The binder here is a nanobody, and it covers a helical face of its target, a bacterial DUF892 family protein. That face is dense with charge: acidic and basic side chains alternate along the helices, with a few greasy or small residues between them. No laboratory measurements went into what follows; the structures and the effects on binding are all computational predictions.

Target sequence: MHDRHREHGPEKSAEAVSGIVKLRKMAEHWISHNEEHARAYRLWASRAREAGCEEPGEILEEIASEIAEQNERFMKIIHIIDSADRAD
Starting nanobody: QVQLVESGGGLVQPGGRLRLSCAASGFDFPRYGMQWYRQSPGTERELVAAINLIGDKADYGDSVKGRFTISRDNAKTTVYLEMNSLKPEDTATYYCSADVGRRQYWGRGTQVTVSS

The two are predicted to dock like this:
């Protein structure tokens, strides 16, 4: 028996929709959390430079910049999810 | 293209107040943390303040904590630095900064001079 819902594909299950909504929320959370870490690394980079530890300070600034780039990837996840919702 | 333009610097007396602004363009401003740095001749640059994406959490350099307040207006794509109880030691060029696409962008800076 061919079910019309099978051929057209049913709308996403309640579990799948819940998972996508949760992923979007987690990505927002990860962005916020990563920003907190990046801020801490910039603060400690500044403190390291003041204490004469120039190279550790430079490394901490680099880590903060890498976190900012990582967050751009999380923003891409959110954009993809939002675009799929608009297409529906 | 990312642009950061600081304004609001000037000459003030010790104990005075000043408010700096940084107009940002060329990137999705509400998605990025923002920072203020300062540098005096003969010194290394120093973190003054940093603010998160939505503006509800901030960190301050040890020498300015309790006197300076960073804030942002995401609708105006602008970050601010409210400076109170200014001291001669606060004399510096103040720079707005953001990390966008693995690059740290800087404005040209605005001069703050605290002197009698």
């Amino acid at each position: 028996m061919h079910d019309r819902h099978r051929e057209h594909g049913p709308e996403k299950s309640a579990e799948a929709v819940s998972g996508i909504v949760k992923l979007r929320k987690m990505a927002e959370h990860w962005i916020s959390h990563n920003e907190e870490h990046a801020r801490a690394y910039r603060l400690w980079a500044s403190r390291a430079r003041e204490a004469g530890c120039e190279e550790p300070g430079e490394i901490l600034e680099e880590i903060a910049s890498e976190i900012a780039e990582q967050n751009e990837r999380f923003m891409k996840i959110i954009h993809i999810i939002d675009s799929a919702d608009r297409a529906d | 293209q990312v642009q950061l333009v600081e304004s609001g610097g000037g000459l003030v007396q010790p104990g005075g107040r000043l408010r700096l602004s940084c107009a940002a363009s060329g990137f999705d401003f509400p998605r990025y943390g923002m920072q203020w740095y300062r540098q005096s001749p003969g010194t290394e640059r120093e973190l003054v303040a940093a603010i998160n994406l939505i503006g509800d959490k901030a960190d301050y350099g040890d020498s300015v904590k309790g006197r300076f307040t960073i804030s942002r207006d995401n609708a105006k794509t602008t970050v601010y630095l409210e400076m109170n109880s200014l001291k001669p030691e606060d004399t510096a060029t103040y720079y707005c900064s953001a990390d966008v696409g693995r690059r740290q962008y800087w404005g040209r800076g605005t001069q703050v001079t605290v002197s009698s």

Residues are numbered sequentially along each chain. On the target, the acids include Glu28, Glu35, Glu61, Glu69 and Glu72, the bases include Arg39, Arg42 and Arg47, and Ile31, Leu43 and Met75 offer hydrophobic contact. In the starting model, the binder's CDR2 lies near target Glu35 and Arg39, its CDR3 reaches Arg42, Ser65, Glu69 and Glu72, and its CDR1 touches Arg42, Glu72 and Met75. Each round changes the best design so far, called the parent.

## Round 1: L53R

Problem: Binder residue 53 sits in CDR2. Does replacing its leucine with arginine, L53R, undermine what the parent already does well against the target?

Solution: No, it is predicted to build on it, and the substitution is carried forward. Leu53 only packs against target Glu35. Arg53 forms salt bridges with target Glu28 and Glu35, adds contact with Ile31 and Met75, and makes a backbone hydrogen bond to Glu35. A likely reason is that a long, positive side chain suits an acidic patch better than a neutral one.

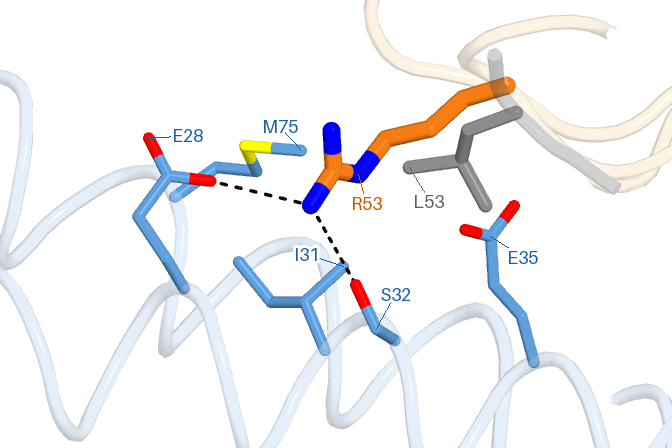
Close-up of L53R, with the old side chain in gray, the new one in orange and target residues Glu28, Ile31, Ser32, Glu35 and Met75 in blue. Each close-up shows one of several predicted models, with close polar atoms joined by dashes; a bond that most other predictions lack is treated as absent in the text.

## Round 2: N52L

Problem: Next door in CDR2 is binder Asn52. For the N52L variant, which way does binding to the target move?

Solution: Sharply downward, by prediction, so the parent stands. Asn52 rests against target Glu35. With Leu52 the model yields no pose it can trust, so any new contacts remain unknown. One plausible reading is that a greasy side chain is a poor neighbor for a charged glutamate.

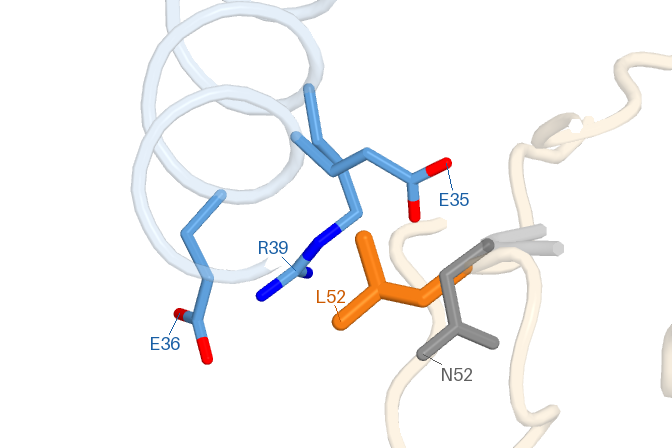
Close-up of N52L with target residues Glu35, Glu36 and Arg39.

## Round 3: V100N

Problem: Binder Val100 lies in CDR3. Is the V100N variant, which swaps a hydrophobic side chain for a polar one, worth pursuing for binding?

Solution: No, it is expected to bind much worse, and it is dropped. Val100 makes only marginal contact with target Glu72, and the Asn100 model is too uncertain to read. The contacts therefore do not explain why the predicted loss is so large.

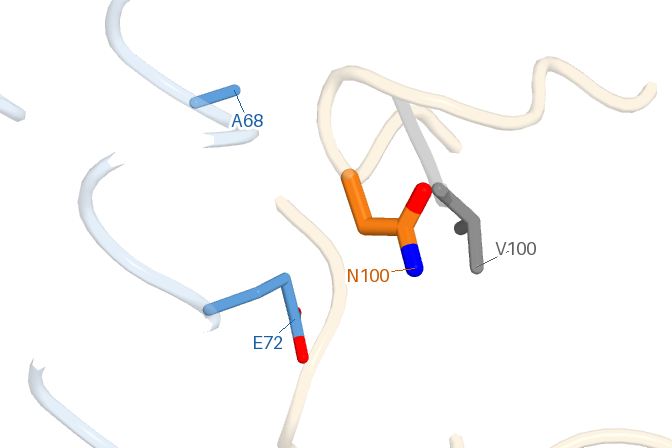
Close-up of V100N with target residues Ala68 and Glu72.

## Round 4: R53K

Problem: Lysine and arginine are both long and positive. Does R53K undermine what the parent already does well?

Solution: Yes, and the predicted damage is large; Arg53 stays. Lys53 keeps the salt bridge with target Glu28 and some packing on Glu35, but loses the salt bridge and backbone hydrogen bond to Glu35, along with contact with Ile31 and Met75. Positive charge alone, it seems, does not replace arginine's larger charged group.

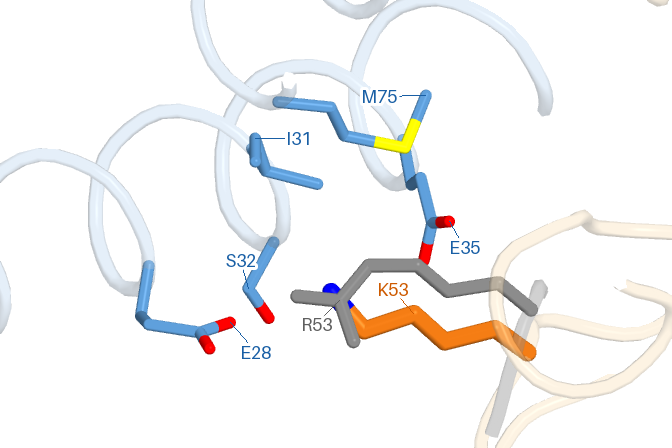
Close-up of R53K with target residues Glu28, Ile31, Ser32, Glu35 and Met75.

## Round 5: N52M

Problem: Methionine is hydrophobic like leucine, but unbranched and more flexible. If binder Asn52 becomes methionine, N52M, in which direction does binding go?

Solution: Downward again, and steeply, according to the prediction; the parent is kept. Asn52's packing on target Glu35 is the contact at stake, and Met52 gives no dependable pose to compare with it. The result fits the inference that this spot disfavors a greasy side chain, even a flexible one.

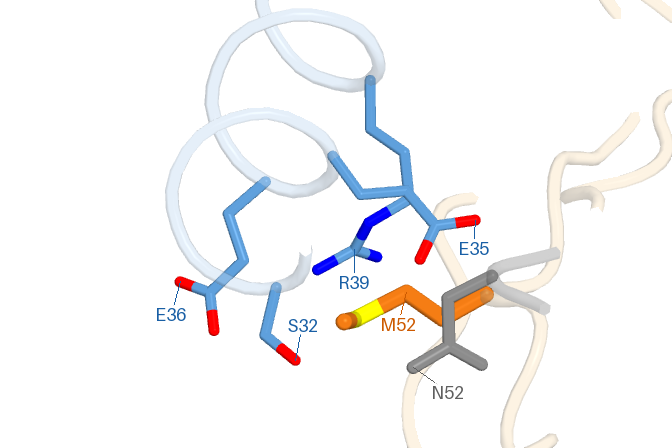
Close-up of N52M with target residues Ser32, Glu35, Glu36 and Arg39.

## Round 6: D99L

Problem: Binder Asp99 is an acidic residue in CDR3. Is D99L, which removes the charge but keeps a similar bulk, worth pursuing for binding?

Solution: No, it is predicted to bind worse, and Asp99 remains. Asp99 pairs with target Arg42 in a salt bridge, hydrogen-bonds to Ser65 and packs on Ser65 and Ala68. Leu99 retains only the packing. Elsewhere, binder Tyr37 loses its hydrogen bond to target Glu61, while binder Arg31 gains a salt bridge with Glu28. The likeliest cost is the lost charge pairing with Arg42.

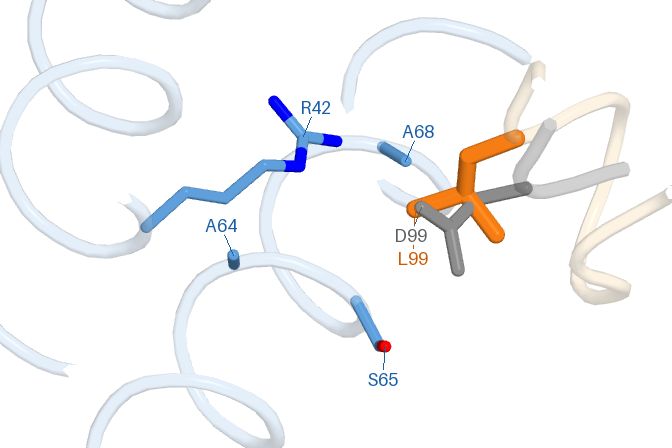
Close-up of D99L with target residues Arg42, Ala64, Ser65 and Ala68.

## Round 7: Q35W

Problem: Binder Gln35, in CDR1, is polar and of medium size. Does Q35W, which puts a large aromatic ring there, undermine what the parent does well?

Solution: No, the model has it adding to the parent's strengths, and Trp35 is carried forward. Gln35 packs on target Arg42 alone, whereas Trp35 packs on Ala38, Arg39 and Arg42. Binder Tyr37 also gains a hydrogen bond to Arg42. The improvement plausibly comes from the larger surface of the aromatic ring.

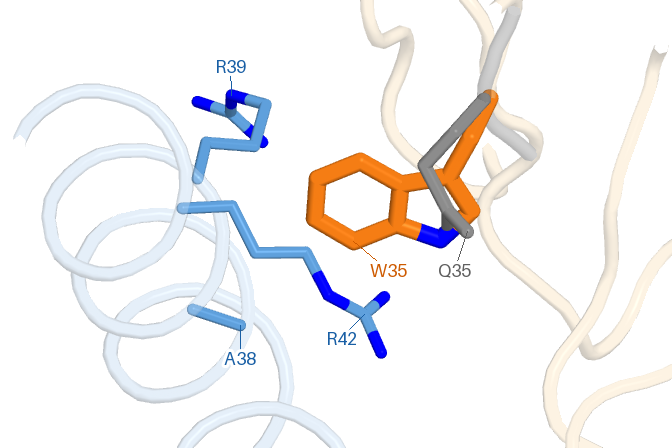
Close-up of Q35W with target residues Ala38, Arg39 and Arg42.

## Round 8: R53F

Problem: Back at binder residue 53, R53F trades charge for an aromatic ring. What direction does binding to the target take?

Solution: Downward, the prediction says, so Arg53 is retained. In this parent, Arg53 packs on target Ile31, Glu35 and Met75, makes a backbone hydrogen bond to Glu35 and forms a salt bridge with it. Phe53 reproduces everything except the salt bridge. Charge thus appears to matter here in addition to packing.

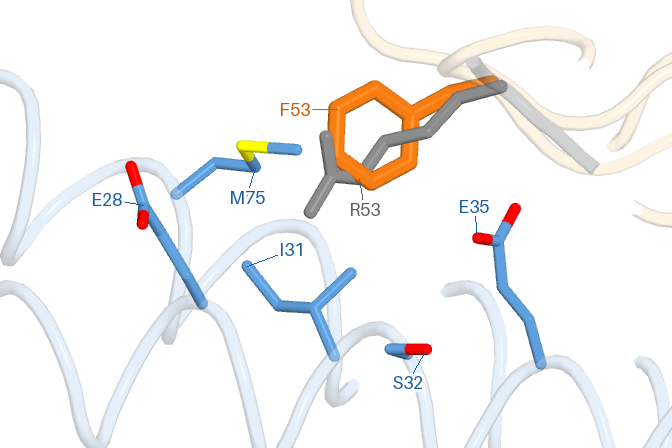
Close-up of R53F with target residues Glu28, Ile31, Ser32, Glu35 and Met75.

## Round 9: R102S

Problem: Binder Arg102 is a long, charged residue in CDR3. Is the much smaller, neutral serine of R102S worth pursuing for binding?

Solution: Not for binding alone: the predicted strength is about the same, and the parent is kept. Arg102 packs on target Glu69 and forms a salt bridge with it, while Ser102 hardly makes contact. That salt bridge seems to contribute little in this setting.

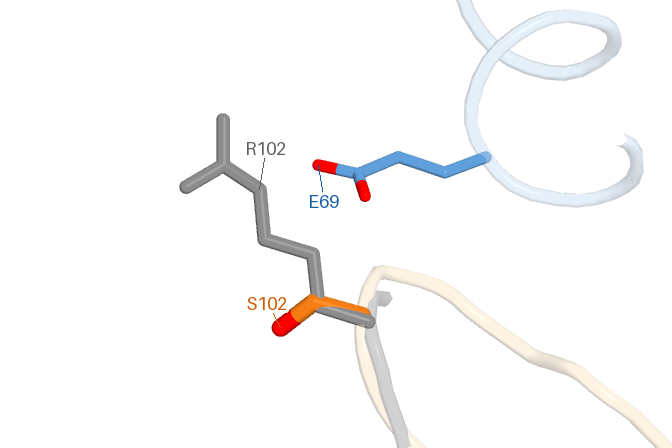
Close-up of R102S with target residue Glu69.

## Round 10: R53K

Problem: The parent now carries Trp35. Does R53K, tried again in this new setting, undermine what the design does well?

Solution: Yes, it is again predicted to do so heavily, and Arg53 stays. This time Lys53 keeps both its packing on target Glu35 and the salt bridge, but loses the backbone hydrogen bond and the contact with Ile31 and Met75. Two more hydrogen bonds vanish elsewhere: binder Tyr37 to target Arg42, and binder Asp99 to Ser65. Lysine's charge still looks insufficient without arginine's broader contact.

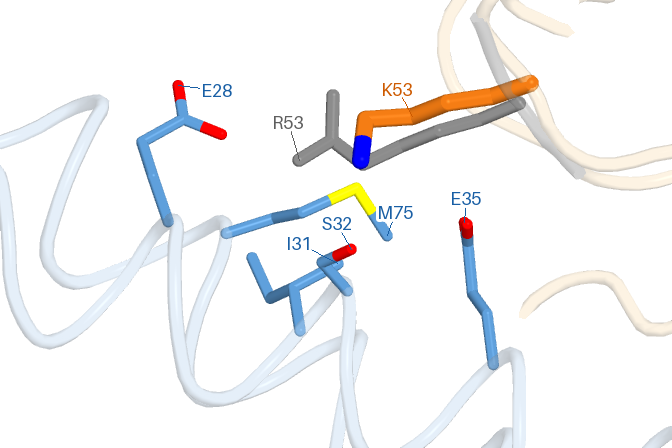
Close-up of R53K, in the design carrying Trp35, with target residues Glu28, Ile31, Ser32, Glu35 and Met75.

## Round 11: R31K and G101W

Problem: Two substitutions arrive together, R31K in CDR1 and G101W in CDR3. Which way does the pair move binding?

Solution: Neither way, as far as the prediction can tell, and the parent is kept. Lys31 packs on target Met75 as Arg31 did, and residue 101 keeps its backbone hydrogen bond to Glu72. The unchanged contacts agree with the unchanged result, though the pair cannot show what either substitution does alone.

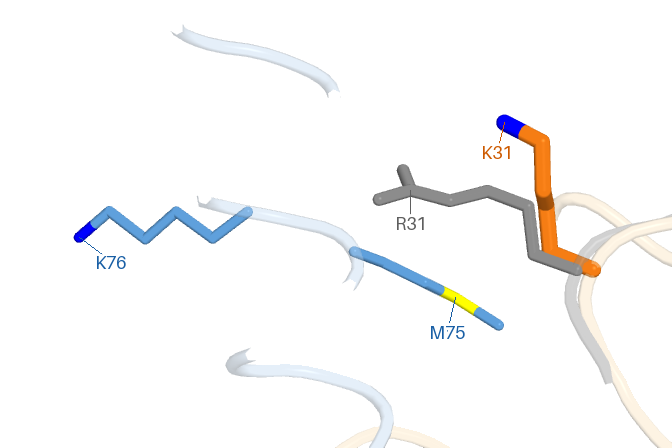
Close-up of R31K with target residues Met75 and Lys76.

## Round 12: G101I

Problem: Glycine has no side chain, and isoleucine has a bulky, branched one. Is G101I, in CDR3, worth pursuing for binding?

Solution: No, weaker binding is predicted, and Gly101 stays. The backbone hydrogen bond to target Glu72 is present both before and after, so the listed contacts do not explain the loss.

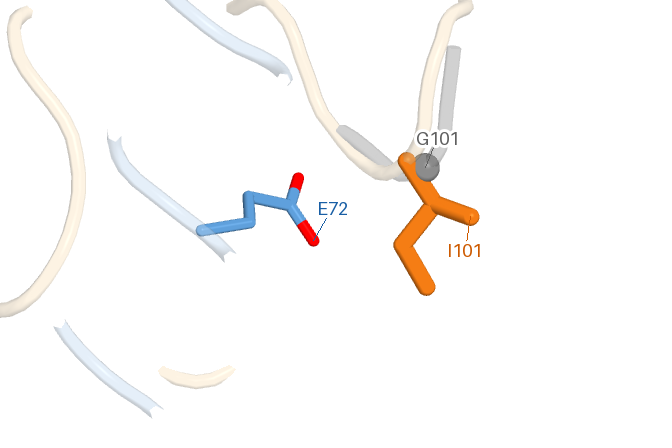
Close-up of G101I with target residue Glu72.

## Round 13: W35V and D59I

Problem: W35V shrinks the aromatic side chain in CDR1, and D59I removes an acid from CDR2. Do they undermine the parent's strengths?

Solution: Yes, together they are predicted to weaken binding greatly, and neither is kept. In the parent, Trp35 packs on target Ala38, Arg39 and Arg42, while Asp59 packs on Arg39 and Leu43 and forms a salt bridge with Arg39. The variant has no trustworthy pose. Losing aromatic surface and charge could each contribute, but this round cannot divide the blame.

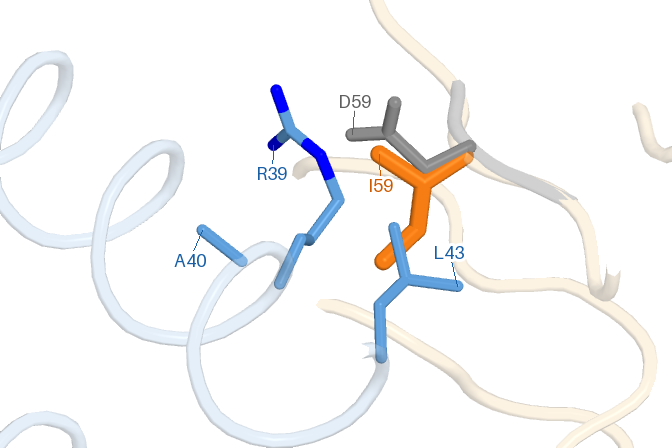
Close-up of D59I, laid onto the earlier design's pose, with target residues Arg39, Ala40 and Leu43.

## Round 14: D59W

Problem: Now binder residue 59 changes alone. For D59W, does binding rise, fall or hold?

Solution: It falls a long way in the prediction, and Asp59 is retained. The parent's salt bridge with target Arg39 and its packing on Arg39 and Leu43 have no reliable counterpart in the Trp59 model. A neutral side chain cannot pair with Arg39's charge, which is a likely part of the problem.

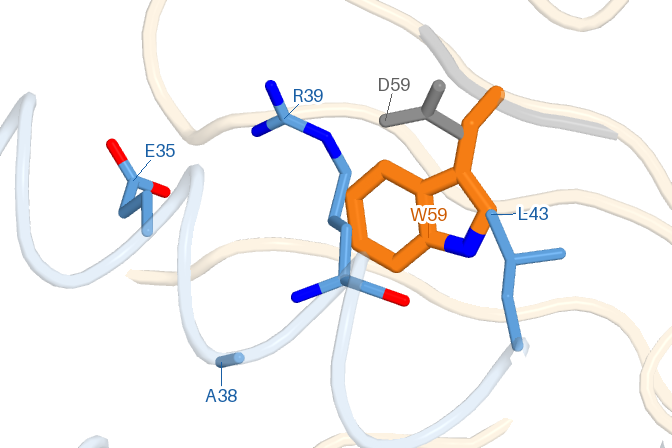
Close-up of D59W, laid onto the earlier design's pose, with target residues Glu35, Ala38, Arg39 and Leu43.

## Round 15: N52D

Problem: Aspartate is nearly the same size as asparagine but negative. Is N52D, in CDR2, worth pursuing for binding?

Solution: Not on binding grounds, since the prediction is about level; Asn52 stays. Asp52 still packs on target Glu35, though it now places like charge close by. Similar size and polarity may be what makes this swap tolerable.

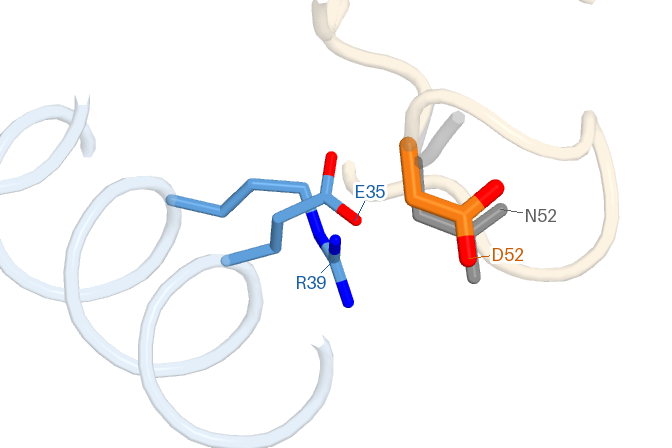
Close-up of N52D with target residues Glu35 and Arg39.

## Round 16: R31I and R102S

Problem: R31I places a hydrophobic residue in CDR1, and R102S returns in CDR3 alongside it. Does the pair undermine what the parent does well?

Solution: No, it is predicted to improve on it, and both substitutions are carried forward. Ile31 packs on target Met75, as Arg31 did, and Ser102 now hydrogen-bonds to Glu69 in place of the salt bridge. Binder Arg53 gives up its packing on Ile31 and its salt bridge with Glu35. Since R102S alone is roughly neutral in the same parent, the gain probably needs R31I, perhaps because isoleucine suits Met75; R31I is never tested by itself.

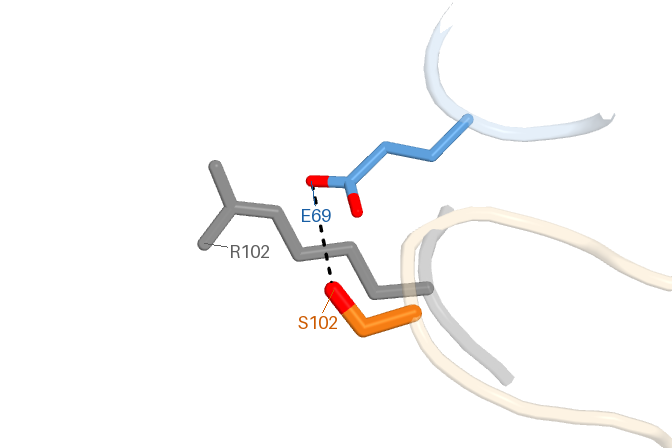
Close-up of R102S with target residue Glu69.

## The final design

The design from this last round is the best overall. It carries R31I, Q35W, L53R and R102S, and is predicted to bind far better than the starting nanobody, with a confidently modelled interface.

Final nanobody: QVQLVESGGGLVQPGGRLRLSCAASGFDFPIYGMWWYRQSPGTERELVAAINRIGDKADYGDSVKGRFTISRDNAKTTVYLEMNSLKPEDTATYYCSADVGSRQYWGRGTQVTVSS

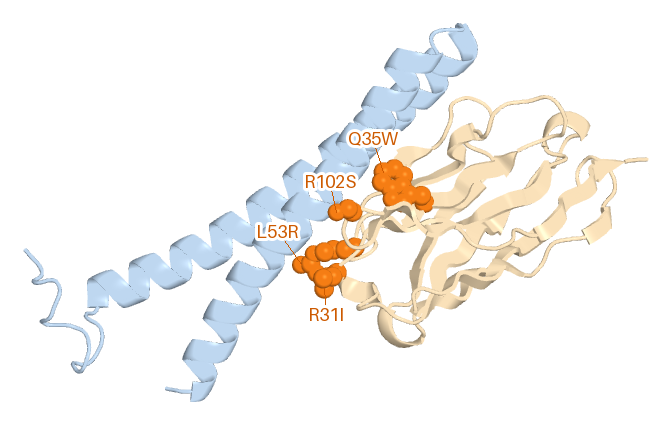
The whole final complex, with the target in pale blue, the binder in pale orange and the side chains that differ from the start as orange spheres.

## What this target wants from a binder

The predictions favor matching the charges on this helical face while filling the spaces between them. At binder residue 53, they favor arginine, which in the final model forms a salt bridge with target Glu28 and keeps its backbone hydrogen bond to Glu35. Leucine, lysine and phenylalanine all fare worse there, so neither charge nor bulk alone seems enough.

Acids suit the basic part of the surface: Asp59 faces target Arg39, and Asp99 faces Arg42. Every neutral replacement tried at these positions is predicted to hurt, although D59I is seen only alongside W35V. At residue 35, broad aromatic tryptophan is preferred to glutamine, packing across Ala38, Arg39 and Arg42.

Residue 52, beside target Glu35, calls for a small polar side chain. Asparagine and aspartate are predicted to do about equally well, while leucine and methionine are best avoided. Residue 31 appears to tolerate lysine and may prefer isoleucine against Met75, but both were tried only in pairs. Residue 102 does not need its positive charge, as serine serves there.

Two cautions rest on thinner explanations. Asparagine at 100 and isoleucine at 101 are both predicted to cost binding, for reasons the contacts do not reveal, so valine and glycine are the safer choices.